Nanobody variants against a bacterial phosphoglycerate mutase

The target was bacterial 2,3-bisphosphoglycerate-dependent phosphoglycerate mutase: MAKLVLVRHGKSEWNKQNRFTGWVDVDLAPEGIEEAKKAGQKLKEAGFCFDICFSSYLKRAIKTGIIILEELDLLFIDHLKDWRFNERHYGALTGLNKDEVKAEVGEEKFLLYRRSYDVPPPPLSEDDKRHPRFDPHYKNFPVELLPNTESLKDNQIRAMAAFHERVAPLLVEGKDVLITAHGNTIRGMVKELDGISDEDIPKFEIATGIPRVYEFDEALHIKNVYNID

The starting nanobody, numbered sequentially along its chain, was: EVQLVESGGGLVQAGESLRLSCAASGSIDELHHVGWYRQPPGKQREGVAAIFSDDYRVYAESVKGRFAISKANAKNTVYLQMNSLRPEDTAVYYCKVTLNGKNYWGQGTQVTVSS

The two are predicted to dock like this:
């Protein structure tokens, strides 16, 4: 039996400012650091020990992983980063204040961009300086792989590809895995793992710093799923 | 609510093949994470194979290379092709689906492999 634990990063500075963050590499707020410590303490009290950790390319997720591993005295394990676990890319909404966008586009369209499974925000133009092609994190990537916007479905597809390629084989080997990532990324993974419909997934909440545990058998059947709250 | 019905079990000799089917009905839009378990006589249920909505497939080591899982989404049906059967494959075979975080099980179908 192998355990997978998913943790949404702690509160970031742009979460505090009510801004669409996506692929912008915003740091944890002090509150987010504390949330990550508490997540680590909860996992320690529950007796968790991980063989490997994965994070996105974004520092708020990476630092959440580091903080959790420090609380568990597991800094020595492999901590791999994979861009496919990045948050959903918000396209032209990136960096904008959510209240201001809501006022401009109206509540119905705002909720569509924020919550629907398969509707992406308006895309960035290719010369927009916010496009990932201009970000040093991705300078060695084929431009064709870099999104200019994403729906939750688009985010899910890349997150599940990373899961199947890199994480699933470890779980089949009986290794325990920690993944620190983002709200939409985890919602996309949960949608597949838990069997949640397109209609219901917008309603599924992923709180910062609350570990979600999946227990798998050797054929990757889910035996249990629960939160550590 | 979801109901799962397995079929295709039976008595066969070692080295023969069987194909199991599991039809899902009820409040289900599509199959996401679906698979097969088995319970050998006097033992606990063990996982056999799983298939994800993107057709990623996982097998227990004991059946790898001999069993193949597949699905037909239009029919909400999952299949298990079992080749080169061995006496130790004798078990009740169950299909399982995870829906909204809960596992649903079929009634099972008996597979008996004689030597």
């Amino acid at each position: 039996m192998a355990k997978l634990v998913l943790v949404r990063h702690g509160k970031s500075e742009w979460n505090k400012q009510n801004r669409f963050t996506g692929w912008v590499d915003v740091d944890l707020a002090p509150e987010g650091i504390e949330e990550a410590k508490k997540a680590g303490q909860k996992l320690k009290e529950a007796g968790f020990c991980f063989d490997i950790c994965f994070s996105s390319y974004l520092k708020r997720a990476i630092k959440t992983g580091i903080i959790i591993l420090e609380e568990l005295d597991l800094l020595f394990i492999d901590h791999l980063k994979d861009w496919r676990f990045n948050e959903r890319h918000y396209g032209a909404l990136t960096g904008l204040n959510k209240d201001e966008v809501k006022a401009e586009v109206g509540e119905e369209k705002f909720l569509l961009y924020r919550r629907s499974y398969d509707v992406p925000p308006p895309p960035l133009s290719e010369d927009d300086k916010r496009h990932p092609r201009f970000d040093p994190h991705y300078k060695n990537f084929p431009v064709e792989l870099l999104p200019n916007t994403e729906s939750l479905k688009d985010n899910q597809i890349r997150a599940m590809a990373a899961f199947h390629e890199r994480v699933a084989p470890l779980l089949v080997e009986g290794k325990d895995v920690l993944i620190t990532a983002h709200g939409n990324t985890i919602r996309g993974m949960v949608k597949e793992l838990d069997g949640i419909s397109d209609e219901d997934i917008p309603k599924f909440e992923i709180a910062t710093g609350i570990p979600r545990v999946y227990e798998f058998d050797e054929a990757l059947h889910i035996k249990n799923v629960y939160n550590i709250d | 609510e979801v109901q799962l019905v397995e079929s295709g079990g039976g008595l066969v000799q070692a080295g023969e093949s069987l194909r199991l089917s599991c039809a899902a009905s009820g409040s289900i839009d599509e199959l996401h994470h679906v698979g097969w378990y088995r319970q050998p006589p006097g033992k606990q249920r063990e996982g056999v194979a799983a298939i994800f909505s993107d057709d990623y497939r996982v097998y227990a080591e004991s059946v790898k290379g001999r069993f193949a899982i597949s699905k037909a989404n239009a029919k909400n049906t999952v299949y298990l092709q079992m080749n080169s059967l061995r006496p130790e494959d004798t078990a009740v075979y169950y299909c399982k689906v995870t829906l909204n975080g809960k596992n649903y099980w079929g009634q099972g179908t008996q597979v008996t492999v004689s030597s």

All structures and outcomes came from computation, and none was measured in an experiment.

The variant Y56D/N100F ranked far lower than the starting design. Y56 in CDR2 had rested against target H164 and A168, while the backbone of N100 in CDR3 had hydrogen-bonded to target D194 and G195. No reliable binding mode emerged, and neither replacement could be blamed alone.

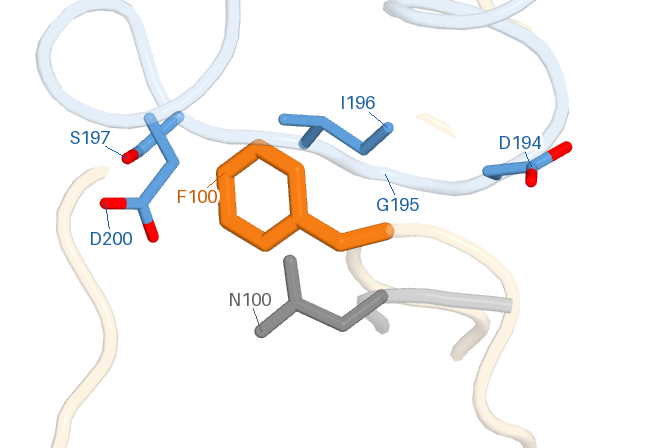
N100F overlaid on the earlier pose near target D194, G195 and D200, with the old side chain gray, the new one orange and target residues blue. In every panel, a dashed line is a polar contact in that particular model; the description keeps to bonds found in a majority of the models.

E30F/G101N underperformed the starting design by a wide margin in silico. In CDR1, E30 had sat near the like-charged target D198, and F30 found no lasting partner. N101 kept the glycine's backbone bond to target D194, but binder Y37, Y56 and N103 lost hydrogen bonds.

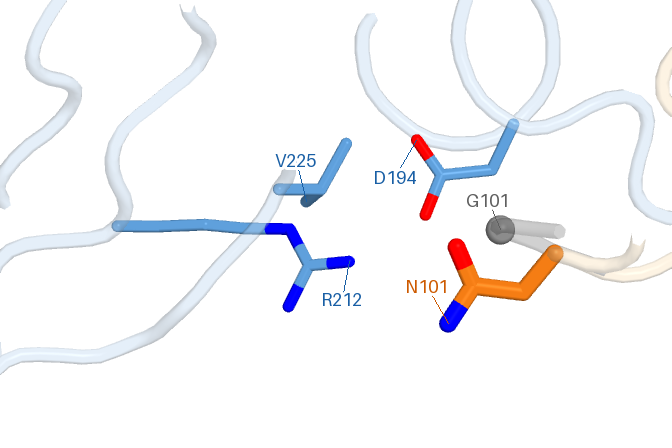
G101N beside target D194, R212 and V225.

F52V was expected to reduce affinity greatly. The CDR2 phenylalanine had nestled among target M160, F163, H164, E192 and L220, and with valine the nanobody could not be placed reliably. A short, branched side chain probably could not fill this largely helical patch.

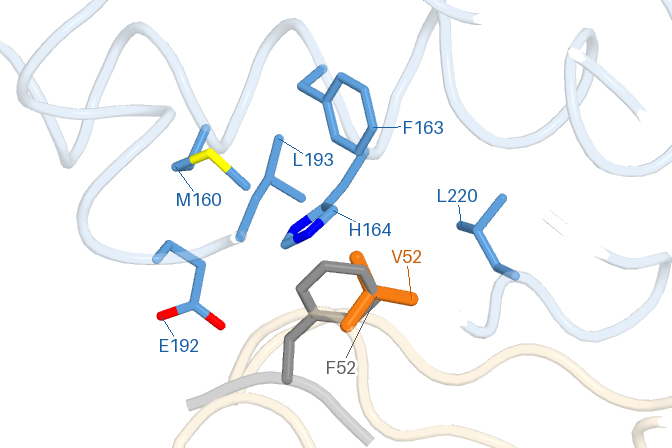
F52V overlaid on the earlier pose among target M160, F163, H164 and L220.

N100S/G101Y ranked much worse than the starting design. Both original residues had bonded backbone to backbone with target D194, and the modelled complex now became uncertain. Glycine permits turns that other residues resist, so tyrosine may have distorted CDR3.

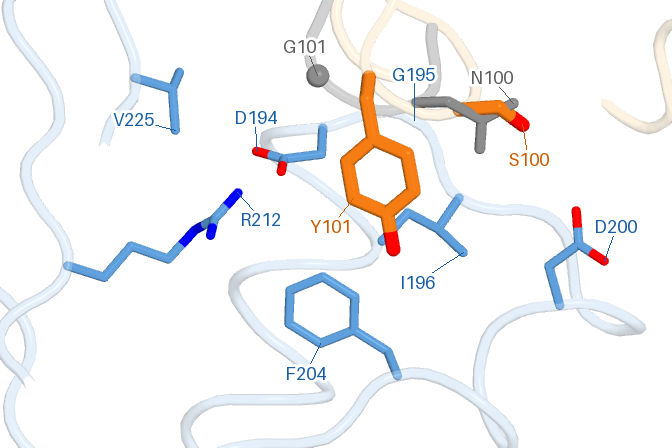
N100S/G101Y near target D194, G195, F204 and R212.

With E30Y/F52L, the nanobody ranked far lower. The replacements removed the acid near target D198 and the ring against target M160, F163 and H164, and no dependable pose remained. The resemblance to F52V suggested that leucine was also a poor substitute for the ring, although E30Y may have contributed.

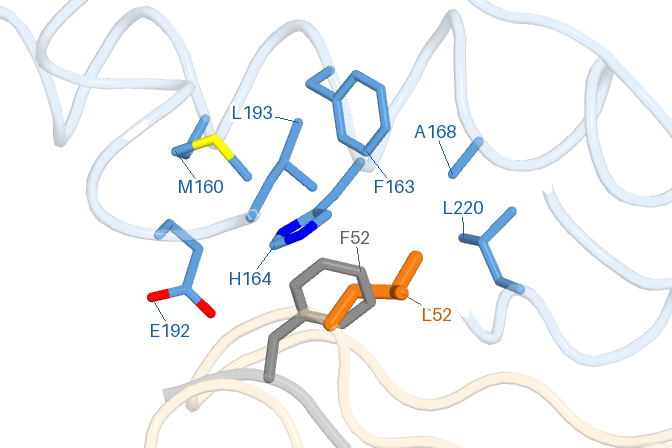
F52L overlaid on the earlier pose among target M160, F163, H164 and L220.

E30R/R57S outperformed the starting design in silico and became the working design. R30 formed a salt bridge with target D198, despite lying near the positive target K191, and binder D29 and N100 gained contact with target S197. Position 57 had no stable contact before or after, so turning repulsion into attraction at 30 was the likelier cause, though it was not tested alone. Binder Y37, Y56 and N103 lost the same hydrogen bonds as in E30F/G101N, so those losses hardly explained that earlier result.

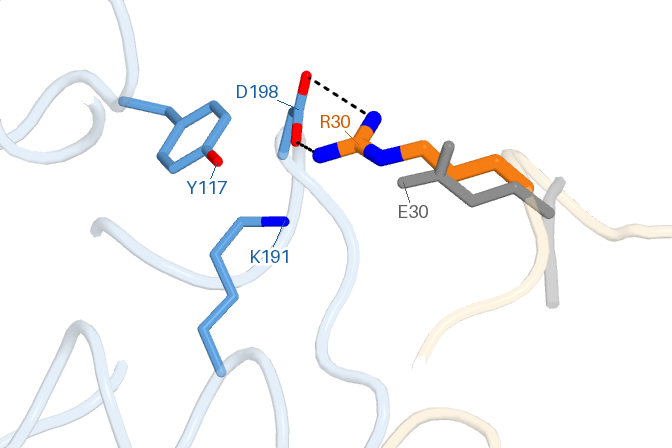
E30R beside target Y117, K191 and D198.

Y56V/L99G ranked lower than the working design. V56 still touched target H164 but no longer reached A168 as tyrosine had, and binder N100 lost its bond to target S197. Position 99 only grazed the target either way, which pointed tentatively to the missing aromatic ring.

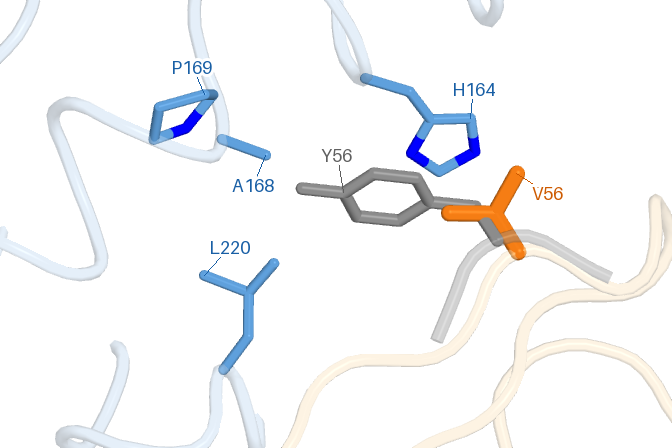
Y56V beside target H164, A168, P169 and L220.

Y59R/T98R was expected to enhance affinity, and both replacements joined the working design. In CDR3, T98 had simply leaned on target D194. The longer, positive R98 formed a salt bridge with that aspartate, hydrogen-bonded to the backbone of target L193 and lay against target I222. Position 59 went from marginal contact to none that persisted, so R98 plausibly supplied the gain.

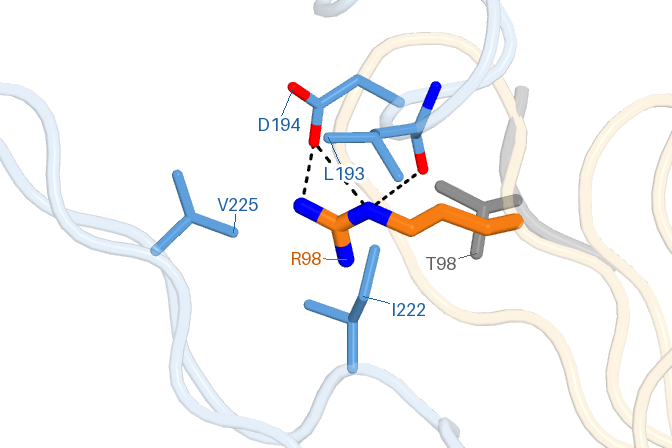
T98R beside target L193, D194, I222 and V225.

D54Y/L99I ranked worse than the updated working design. Tyrosine at 54 traded the aspartate's hydrogen bond to target H164 for contact with target I157, while I99 stayed as peripheral as leucine. Binder K96 and R98 also lost hydrogen bonds. The added nonpolar contact apparently did not repay the polar losses.

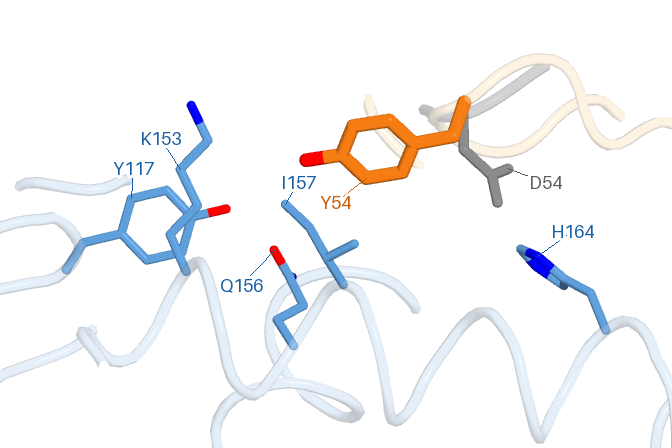
D54Y near target Q156, I157 and H164.

In silico, D29T/N103W underperformed the working design. T29 removed a negative charge near target D198 but gave up contact with target S197. W103 lay against target I222 without the hydrogen bond that asparagine had made to its backbone in this working design. Either loss could have mattered.

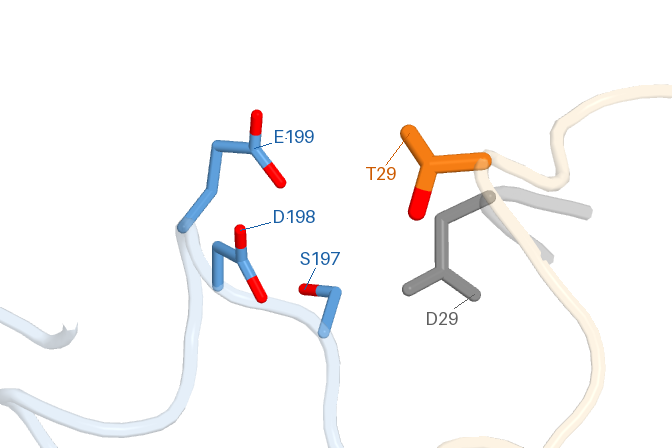
D29T beside target S197, D198 and E199.

For A50Y/V58I, a large drop in affinity was predicted. A50 in CDR2 had touched target H221, and tyrosine spread onto target A219 and L220 as well. I58 kept the valine's partners, while binder Y56 lost contact with target A168. Crowding at 50 was possible, but the contacts did not explain so large a drop.

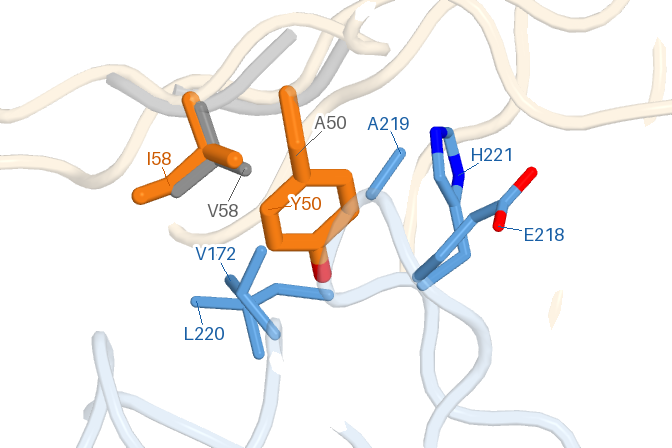
A50Y/V58I near target V172, A219, L220 and H221.

A50I/S53Y ranked below the working design. I50 added contact with target L220, but Y53 only brushed target E192, which serine had hydrogen-bonded through both backbone and side chain. The small polar residue seemed better suited to that glutamate, though bulk at 50 may also have hurt.

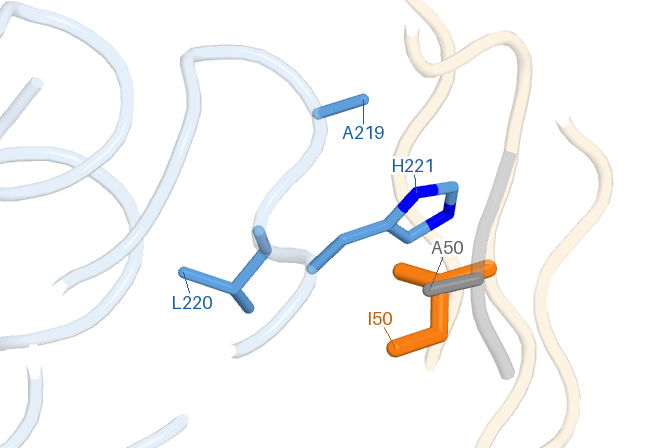
A50I beside target A219, L220 and H221.

G35K/N100W ranked far worse. W100 reached target I196, D200 and F204, keeping the backbone bond to target D194 but losing the one to G195. K35 pressed against target H221, which glycine had scarcely touched, and binder H33 and W36 lost their contacts with that histidine. Lysine may therefore have disturbed an already snug site.

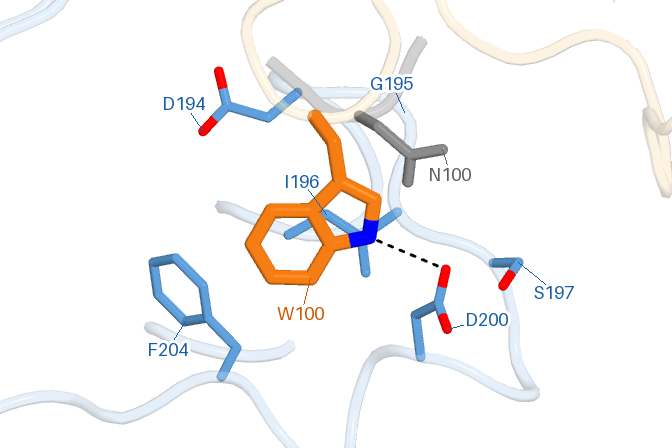
N100W among target D194, G195, I196, D200 and F204.

R98N/N103L was expected to reduce affinity. N98 preserved the hydrogen bond to the backbone of target L193 but lacked the salt bridge to target D194, and neither new residue held on to target I222. This fitted a role for arginine's charge and reach, without separating it from the change at 103.

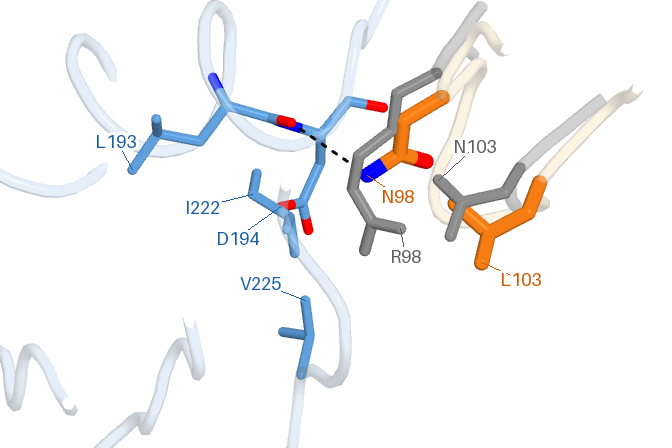
R98N/N103L near target L193, D194, I222 and V225.

V58G ranked higher and was carried into the working design. Valine had rested on target V172, A219 and L220, whereas glycine made only glancing contact. Nearby, binder Y56 gained contact with target L220 and a hydrogen bond to the backbone of target H164, and binder F52 engaged target F163. Removing the side chain may have let these rings settle closer, outweighing hydrogen bonds lost by binder Y37 and K96.

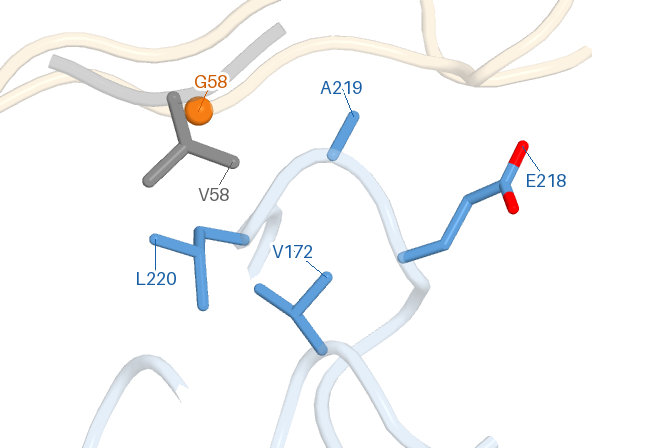
V58G beside target V172, E218, A219 and L220.

N100S ranked about level with the working design and was not kept. Serine retained the backbone bonds to target D194 and G195 and lost the bond to target S197, which thus seemed dispensable. This cast suspicion on G101Y in N100S/G101Y, although the surrounding design had changed since then.

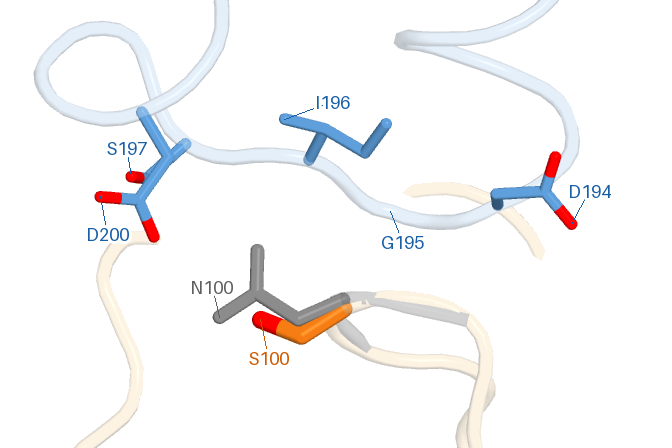
N100S beside target D194, G195 and S197.

N100R greatly underperformed the working design in silico. Asparagine had bonded to target D194, G195 and S197, but arginine gave no trustworthy pose whose contacts could explain the result. Since serine was tolerated and variants carrying phenylalanine or tryptophan here fared badly, excess size was a plausible cause.

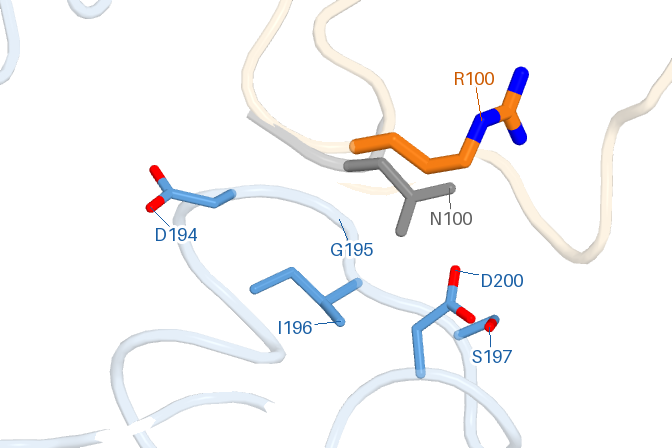
N100R near target D194, G195, S197 and D200.

The best design carried E30R/R57S/V58G/Y59R/T98R and ranked far higher than the start, with a confidently predicted interface. Its sequence was: EVQLVESGGGLVQAGESLRLSCAASGSIDRLHHVGWYRQPPGKQREGVAAIFSDDYSGRAESVKGRFAISKANAKNTVYLQMNSLRPEDTAVYYCKVRLNGKNYWGQGTQVTVSS

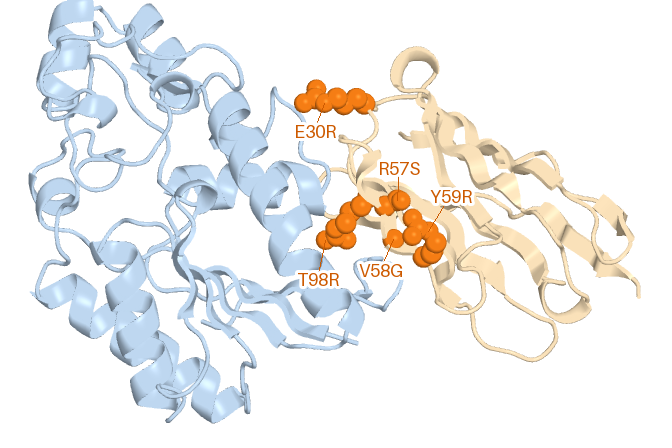
The final complex, with the target pale blue, the binder pale orange and the side chains that differ from the start as orange spheres.

Overall, the predictions favored aromatic residues at binder positions 52 and 56, against the target helix around H164, with small polar S53 and D54 bonding to target E192 and H164. They favored arginines at 30 and 98, facing target D198 and D194, although each arrived with a second replacement. The CDR3 backbone paired with target D194 and G195, and did best with asparagine or serine at 100 and glycine at 101.

The predictions also favored leaving room, with glycine at 58 and with small G35 and A50 near target H221, which binder H33, W36, Y37 and A49 already held. They argued against shrinking F52 or adding bulk at 100 and, less certainly because the evidence came from paired replacements, against large side chains at 35, 50, 53, 54 and 101 or nonpolar ones at 103.